The site on HPr, the bacterial phosphocarrier protein, poses a problem of mixed chemistry. Exposed leucines and alanines form a nonpolar patch, bordered by loops with available backbone groups and by side chains of both charges. A binder has to cover the patch without stripping water from polar groups that it cannot pair.

The target sequence is: MHQRTVAVGSRSGLHARPASLFVKAATQQPVKVTIGRDGESAVDARSLLSVLALGALHGESVVLTAEGDGAEAAVEELATLLLRDLDATP

The starting design is a helical minibinder of 64 residues: SDEETVEEFVRLFRAQLPKRSKEERKILIERSLPSFDEFFKLGLITKNLYELLRKRFEEIKAEQ

Predicted structure:
């Protein structure tokens, strides 16, 4: 198991374009990753509507968790993406 | 089914609202409809799912 807590860097939070980019990256990982707000139930990062329903706002902490071969790389890649302001990405 | 998918979204979205401030609820509500529009434009959700989401979400918005 690999787990990482990061603050959402996107100014609009995990909505619209930042959410779609995050979910796309999650579907490209070799393992399933879950995402949840601190102290709350986690959802499948590959599920677009579940990620949207999570409602993570700019600056809020979320926890990424994965298991299996490639879990560390998957979590770190998604964490790096979350830390970026995806609203500013061209 | 699309109905089941929409009801799960509604359940998850509603479950977080008691933990949110009035200002945060406004932000979350304001950002959700454009997100549905974006997902539909990108082909990430079907027209049926999009219409059901908008219908159910307008009900949530009216409750706030």
């Amino acid at each position: 198991m690999h787990q990482r807590t990061v603050a959402v860097g996107s100014r609009s939070g995990l909505h619209a374009r930042p959410a779609s980019l995050f979910v796309k990256a999650a579907t490209q990982q070799p393992v399933k990753v879950t995402i949840g707000r601190d102290g709350e139930s986690a959802v499948d990062a590959r599920s677009l509507l579940s990620v949207l329903a999570l409602g993570a706002l700019h600056g809020e902490s979320v926890v990424l968790t994965a298991e299996g071969d490639g879990a560390e790389a998957a979590v770190e890649e998604l964490a790096t993406l979350l830390l970026r302001d995806l609203d500013a990405t061209p | 089914s699309d109905e089941e998918t929409v009801e799960e979204f509604v359940r998850l979205f509603r479950a977080q609202l008691p933990k949110r401030s009035k200002e945060e609820r406004k932000i979350l509500i304001e950002r959700s409809l454009p997100s549905f529009d974006e997902f539909f434009k990108l082909g990430l959700i079907t027209k049926n799912l999009y219409e059901l989401l908008r219908k159910r979400f307008e009900e949530i918005k009216a409750e706030q």

All structures and outcomes here are computed predictions, and none has been tested by experiment.

At the start, binder Phe9, Phe36 and Phe39 gather around target Leu52. Binder Gln16, Arg20, Arg31 and Ser35 hydrogen bond to the target's backbone, while binder Lys19 and Arg20 pair with target glutamates. Each round edits the working design, meaning the best one so far.

## Round 1

Binder Arg31 to Trp, Ser35 to Ile and Phe39 to Met go in together, and computed binding goes down sharply. The old residues hydrogen bond to the backbone of target Ser12 and Ala16 and cover the target's leucines. The edited binder cannot be placed reliably, so there are no new contacts to interpret. The starting design stays.

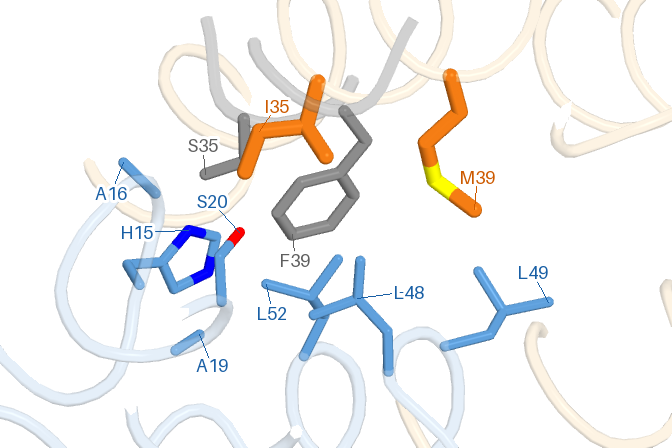
Binder Phe39 to Met and Ser35 to Ile near target Ala16, Leu48 and Leu52, with old side chains gray, new ones orange and target residues blue. Each close-up shows one of several predicted models, with close polar atoms joined by dashes; the discussion ignores those that don't recur across predictions.

## Round 2

The binder takes Arg20 to Asn, Arg31 to Tyr and Glu38 to Phe. The predicted effect is negative. Asn20 gives up the salt bridge to target Glu60, the backbone hydrogen bond to target Gly55 and the contact with target Leu57. Tyr31 still lies against target Ser12 and His15 but loses its hydrogen bond, while Phe38 adds contact with target Arg17. The polar losses may outweigh that addition, and the set is dropped.

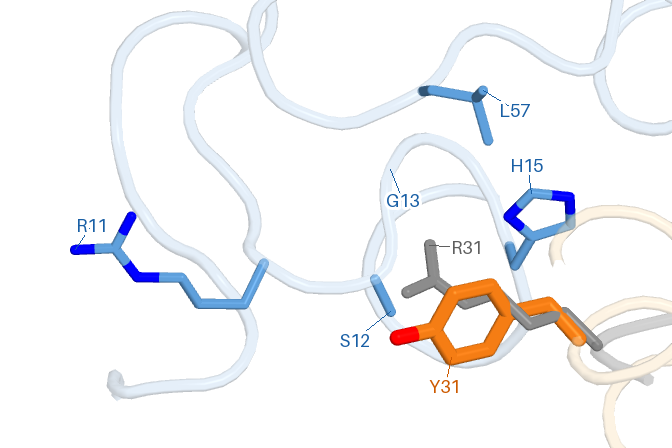
Binder Arg31 to Tyr beside target Ser12, His15 and Leu57.

## Round 3

With Phe9 to Met, Phe36 to Tyr and Leu42 to Phe, the binder is less likely to bind, by the model. Met9 and Tyr36 keep their predecessors' partners, and Phe42 finds no lasting contact where leucine grazed target Ser20. Elsewhere, binder Leu12, Ser35 and Phe39 lose touch with target Ser50, Leu52 and Leu49, respectively. This suggests a looser fit, though no single edit can be blamed. None is kept.

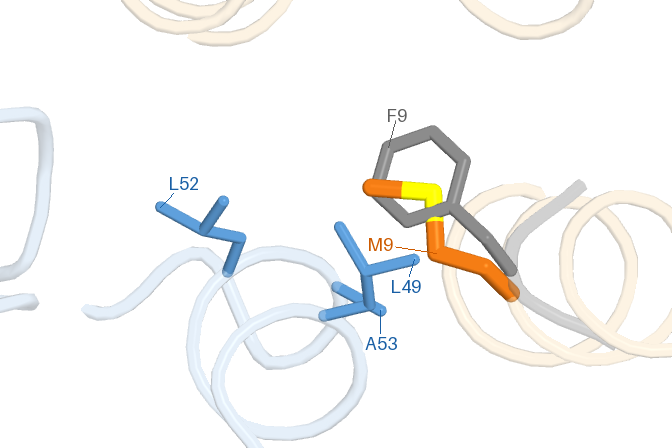
Binder Phe9 to Met beside target Leu49, Leu52 and Ala53.

## Round 4

Binder Ser35 to Asn is the only edit, and its predicted effect is strongly negative. Serine hydrogen bonds to the backbone of target Ala16 and fits against target Leu52. Asparagine still touches Ala16 but loses both interactions, and binder Arg31 comes away from target His15. Polarity alone seems insufficient here: the spot probably needs a short side chain with its hydroxyl close to the helix. Serine stays.

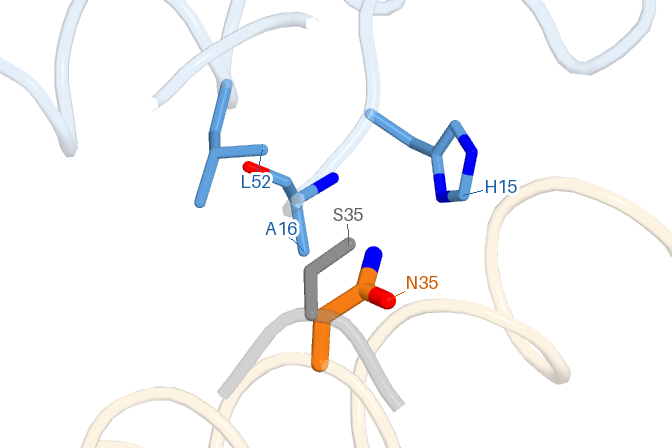
Binder Ser35 to Asn among target His15, Ala16 and Leu52.

## Round 5

Binder Phe39 to Met now runs alone. Computed binding goes down. The ring spans target Ala16, Leu48, Leu49 and Leu52, whereas methionine misses Leu49. Binder Ser35 also loses its hydrogen bond and its contact with target Leu52. The broad, rigid ring may both cover the patch and keep the nearby serine seated, which a flexible chain does less well. Phe39 is retained.

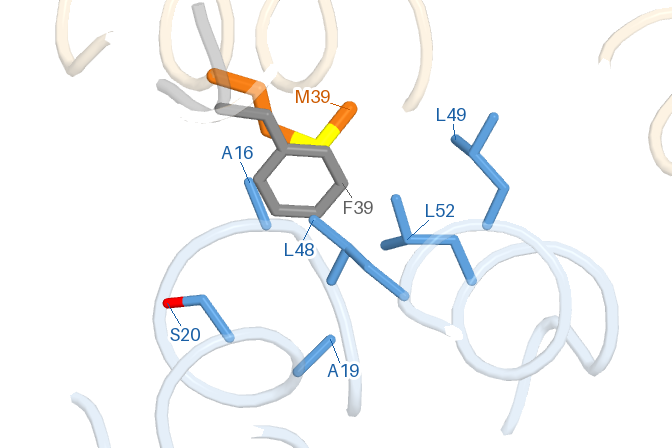
Binder Phe39 to Met with target Ala16, Leu48, Leu49 and Leu52.

## Round 6

Binder Leu52 to Met, in the third helix, leaves computed binding about level. Neither side chain makes sustained contact with the target, so swapping one nonpolar residue for another plausibly goes unnoticed at the interface. The working design keeps leucine.

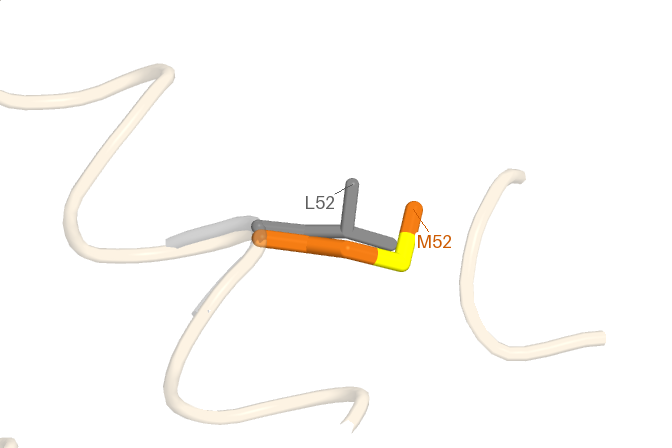
Binder Leu52 to Met, with no target residue close enough to draw.

## Round 7

The binder edits are Phe9 to Tyr, Leu12 to Thr and Arg20 to Tyr. By the model, this version is far less likely to bind. Originally, Phe9 and Leu12 cover the surface around target Ala53, and Arg20 pairs with target Glu60. Adding hydroxyls to a nonpolar face and removing a charge could both hurt, but the new arrangement is too uncertain to confirm either. All are discarded.

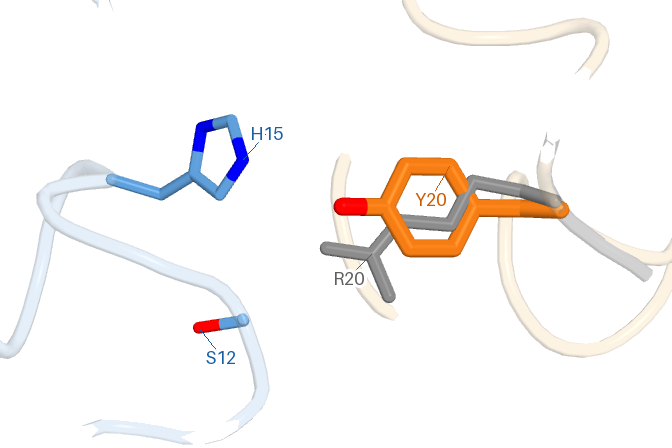
Binder Arg20 to Tyr, with the old binder laid onto the new pose, near target Ser12 and His15.

## Round 8

For binder Leu53 to Tyr, the predicted effect is negative. Leucine reaches from the third helix to target Leu49, while tyrosine holds no stable target contact. Binder Phe36 picks up target Leu49, but binder Leu12 loses target Ser50. The larger, more polar ring may shift how the helices sit, and the edit is dropped.

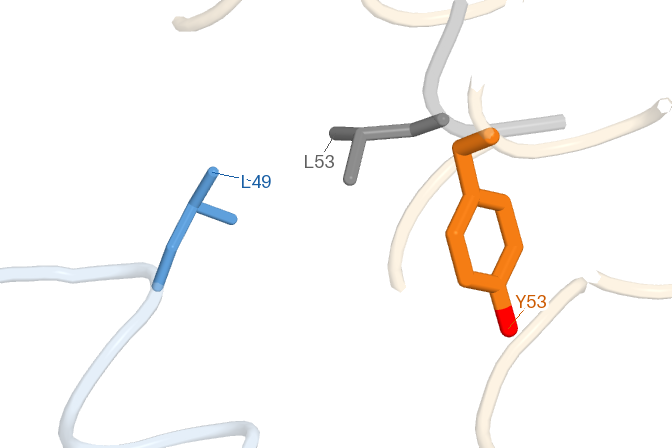
Binder Leu53 to Tyr next to target Leu49.

## Round 9

Binder Thr5 to Trp, in the first helix, sends computed binding down. Threonine only brushes target Leu49. Tryptophan rests against it, but binder Phe39 loses its own contact with that leucine. The bulky indole appears to displace useful packing instead of adding to it, so threonine remains.

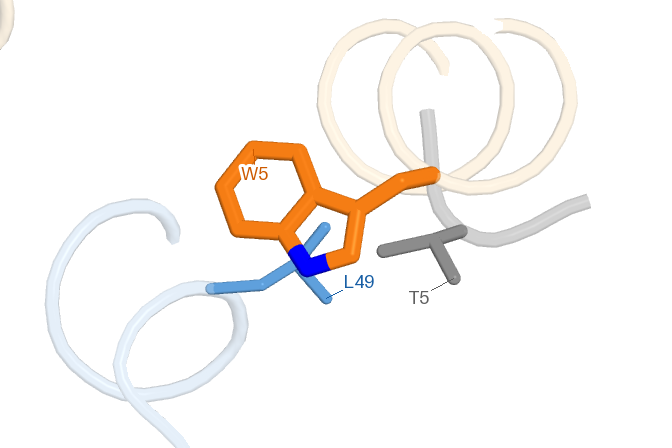
Binder Thr5 to Trp next to target Leu49.

## Round 10

Binder Lys19 to His, Arg20 to Tyr and Ser35 to Met are combined, with a strongly negative predicted effect. The edits remove the side chains that form salt bridges with target Glu40 and Glu60, along with the hydroxyl that bonds to target Ala16. No dependable complex emerges. Round 4 makes the serine a suspect, but its share cannot be separated. The working design is unchanged.

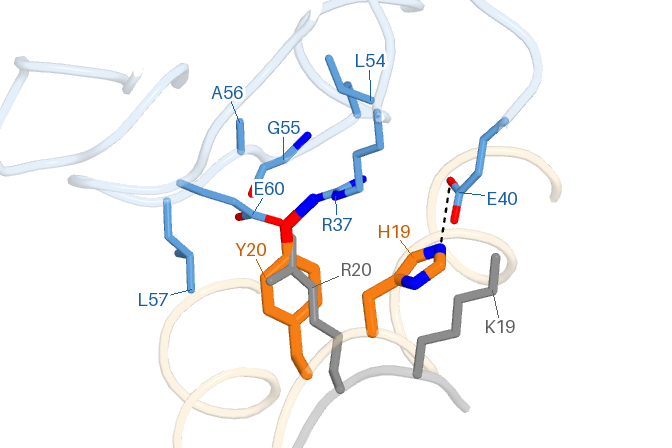
Binder Arg20 to Tyr and Lys19 to His near target Arg37, Glu40 and Glu60.

## Round 11

Binder Glu38 to Phe is tried alone, and computed binding goes up. From the second helix, glutamate touches only target Ala16, while phenylalanine also lies against target Arg17. An acid might seem the natural neighbour for arginine, but the glutamate shows no salt bridge to it. A ring can cover arginine's carbon chain or flat guanidinium group, which may explain the gain. The other edits in round 2 apparently mask this benefit. Phe38 joins the working design.

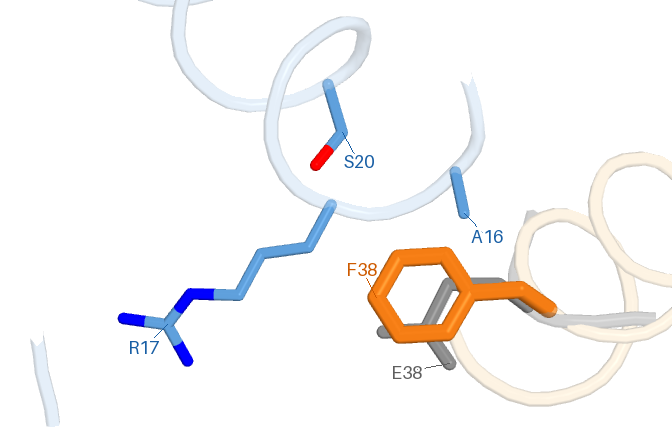
Binder Glu38 to Phe beside target Ala16, Arg17 and Ser20.

## Round 12

Binder Leu52 to Met returns, now alongside Phe38. The predicted effect is essentially neutral. As before, neither residue settles against the target, and the edit is not carried forward.

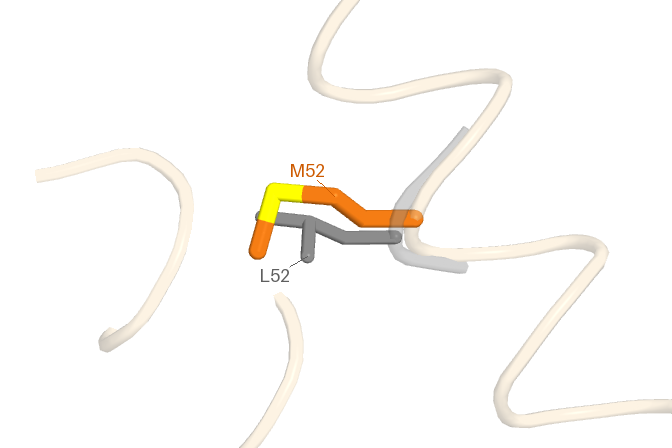
Binder Leu52 to Met, with no target residue near enough to appear.

## Round 13

Phe9 to Met, Arg31 to Asn and Phe39 to Tyr make the binder less likely to bind, by the model. Met9 keeps the same partners. Asn31 touches target His15 but no longer reaches target Ser12. Tyr39 gains a hydrogen bond to the backbone of target Ala16 while losing target Leu49 and Leu52. The new bond seems not to repay the combined losses, and the set is rejected.

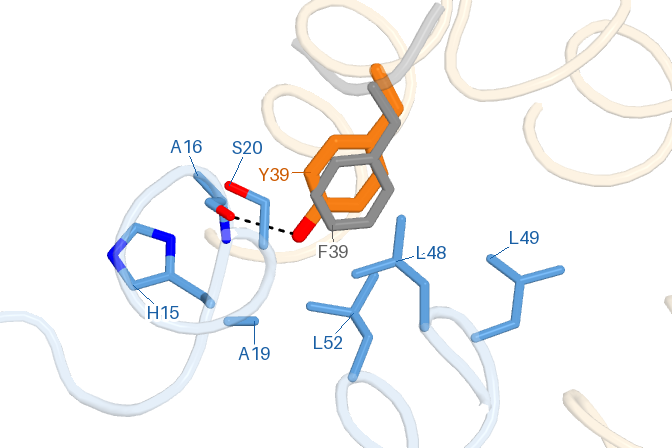
Binder Phe39 to Tyr with target Ala16, Leu48, Leu49 and Leu52.

## Round 14

The binder's second helix receives Ser35 to Val, Phe36 to Val and Phe39 to Ile. Computed binding goes down steeply. All the old residues meet target Leu52, and the new ones have no trustworthy placement. Beta-branched side chains lack the reach of the rings and the hydroxyl of serine, and they may also strain the helix. The edits are dropped.

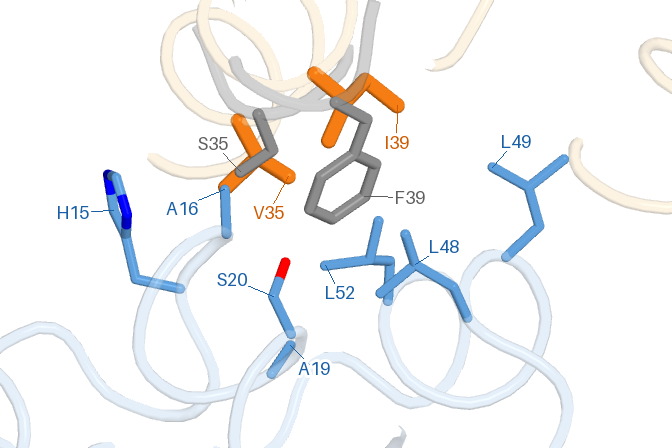
Binder Phe39 to Ile and Ser35 to Val near target Ala16, Leu48 and Leu52.

## Round 15

After Gln16 to Val, Ser35 to Tyr and Phe38 to Gln, the model finds the binder much less likely to bind. In the working design, Gln16 hydrogen bonds to the backbone of target Ala53 and Leu54, Ser35 bonds to target Ala16, and Phe38 covers target Arg17. Crowding at binder position 35 is a plausible cause, but the edited complex is too poorly defined to tell. Nothing is kept.

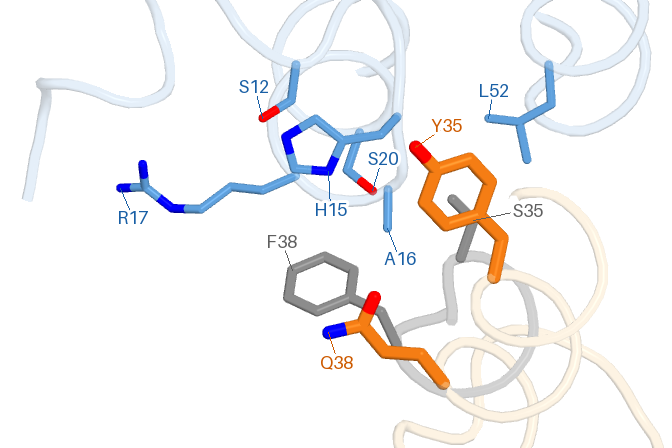
Binder Ser35 to Tyr and Phe38 to Gln near target Ala16, Arg17 and Leu52.

## Round 16

Binder Phe9 to Arg has a large negative predicted effect. Phenylalanine covers target Leu49, Leu52 and Ala53, of which arginine keeps only Leu49. Binder Leu12 also leaves target Val43 and Ser50, and binder Phe39 leaves target Leu49. A charge with no partner is costly to bury, which probably pushes this face away from the patch. Phe9 stays.

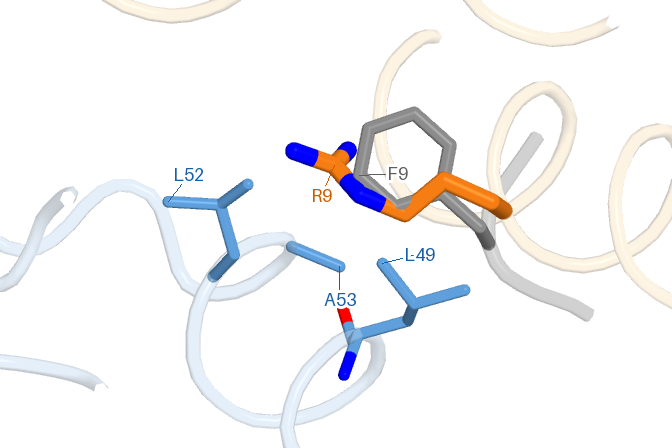
Binder Phe9 to Arg beside target Leu49, Leu52 and Ala53.

## Round 17

Binder Gln16 to Glu, Arg31 to Lys and Leu42 to Glu go in together, and computed binding goes up. Glu16 trades its backbone hydrogen bonds for a salt bridge with target Arg37 and contact with target Leu54. That acid may also offset the repulsion between target Arg37 and binder Arg20. Lys31 preserves the bond to the backbone of target Ser12, stays against target His15 and adds target Leu57. Glu42, like the leucine, has no lasting target contact.

Elsewhere, binder Phe13 gains target Ala53 and binder Lys19 rests against target Glu40, while binder Arg20 and Glu24 release target Leu57. The new salt bridge is an appealing explanation, but no variant isolates it. All three edits are kept.

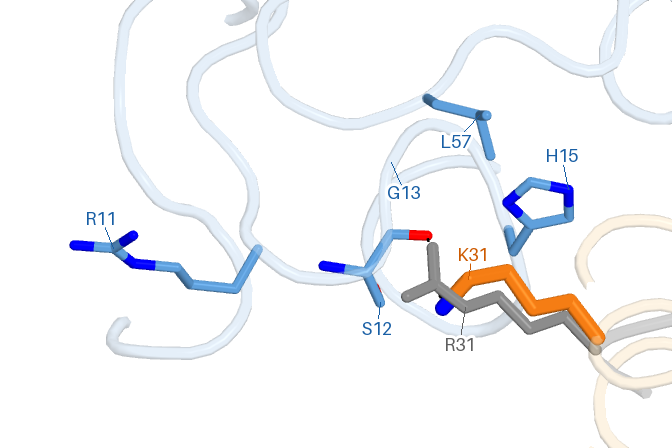
Binder Arg31 to Lys beside target Ser12, His15 and Leu57.

## The resulting design

The best design carries Gln16 to Glu, Arg31 to Lys, Glu38 to Phe and Leu42 to Glu. By the model, it is far more likely to bind than the start, and its interface is predicted with confidence.

Its sequence is: SDEETVEEFVRLFRAELPKRSKEERKILIEKSLPSFDFFFKEGLITKNLYELLRKRFEEIKAEQ

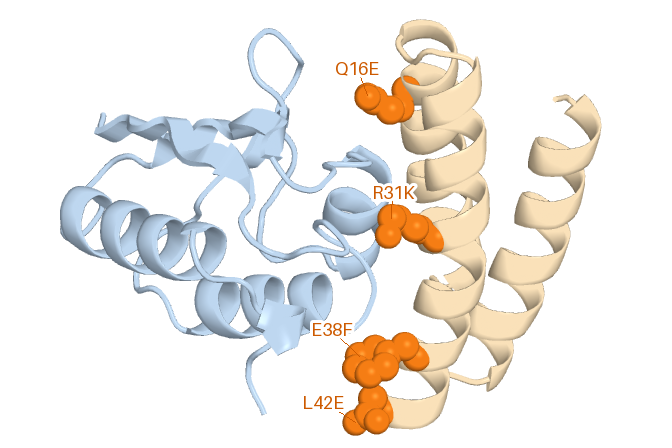
The whole final complex, with the target pale blue, the binder pale orange and side chains that differ from the start as orange spheres.

## What this target wants

The predictions favor an aromatic centre over the target's leucines, supplied by binder Phe9, Phe36 and Phe39 and flanked by binder Leu12 and Leu53. Binder Phe38 extends this cover to target Arg17 and is the only edit shown to help by itself. At binder position 35 they favor serine, small and able to bond to the backbone of target Ala16. Every design that replaces it fares far worse, although only asparagine is tested alone.

Around the rim, the predictions favor matched charges: binder Glu16, Lys19 and Arg20 facing target Arg37, Glu40 and Glu60, respectively. Binder position 31 appears to need a long hydrogen bond donor, lysine or arginine, that reaches the backbone of target Ser12. These preferences come from combined edits and are less certain.

The predictions argue against arginine at binder position 9, a flexible chain in place of the ring at 39, and bulky rings at 5 or 53 that disturb neighbouring contacts. They favor added nonpolar surface where it leaves the existing packing and backbone hydrogen bonds intact.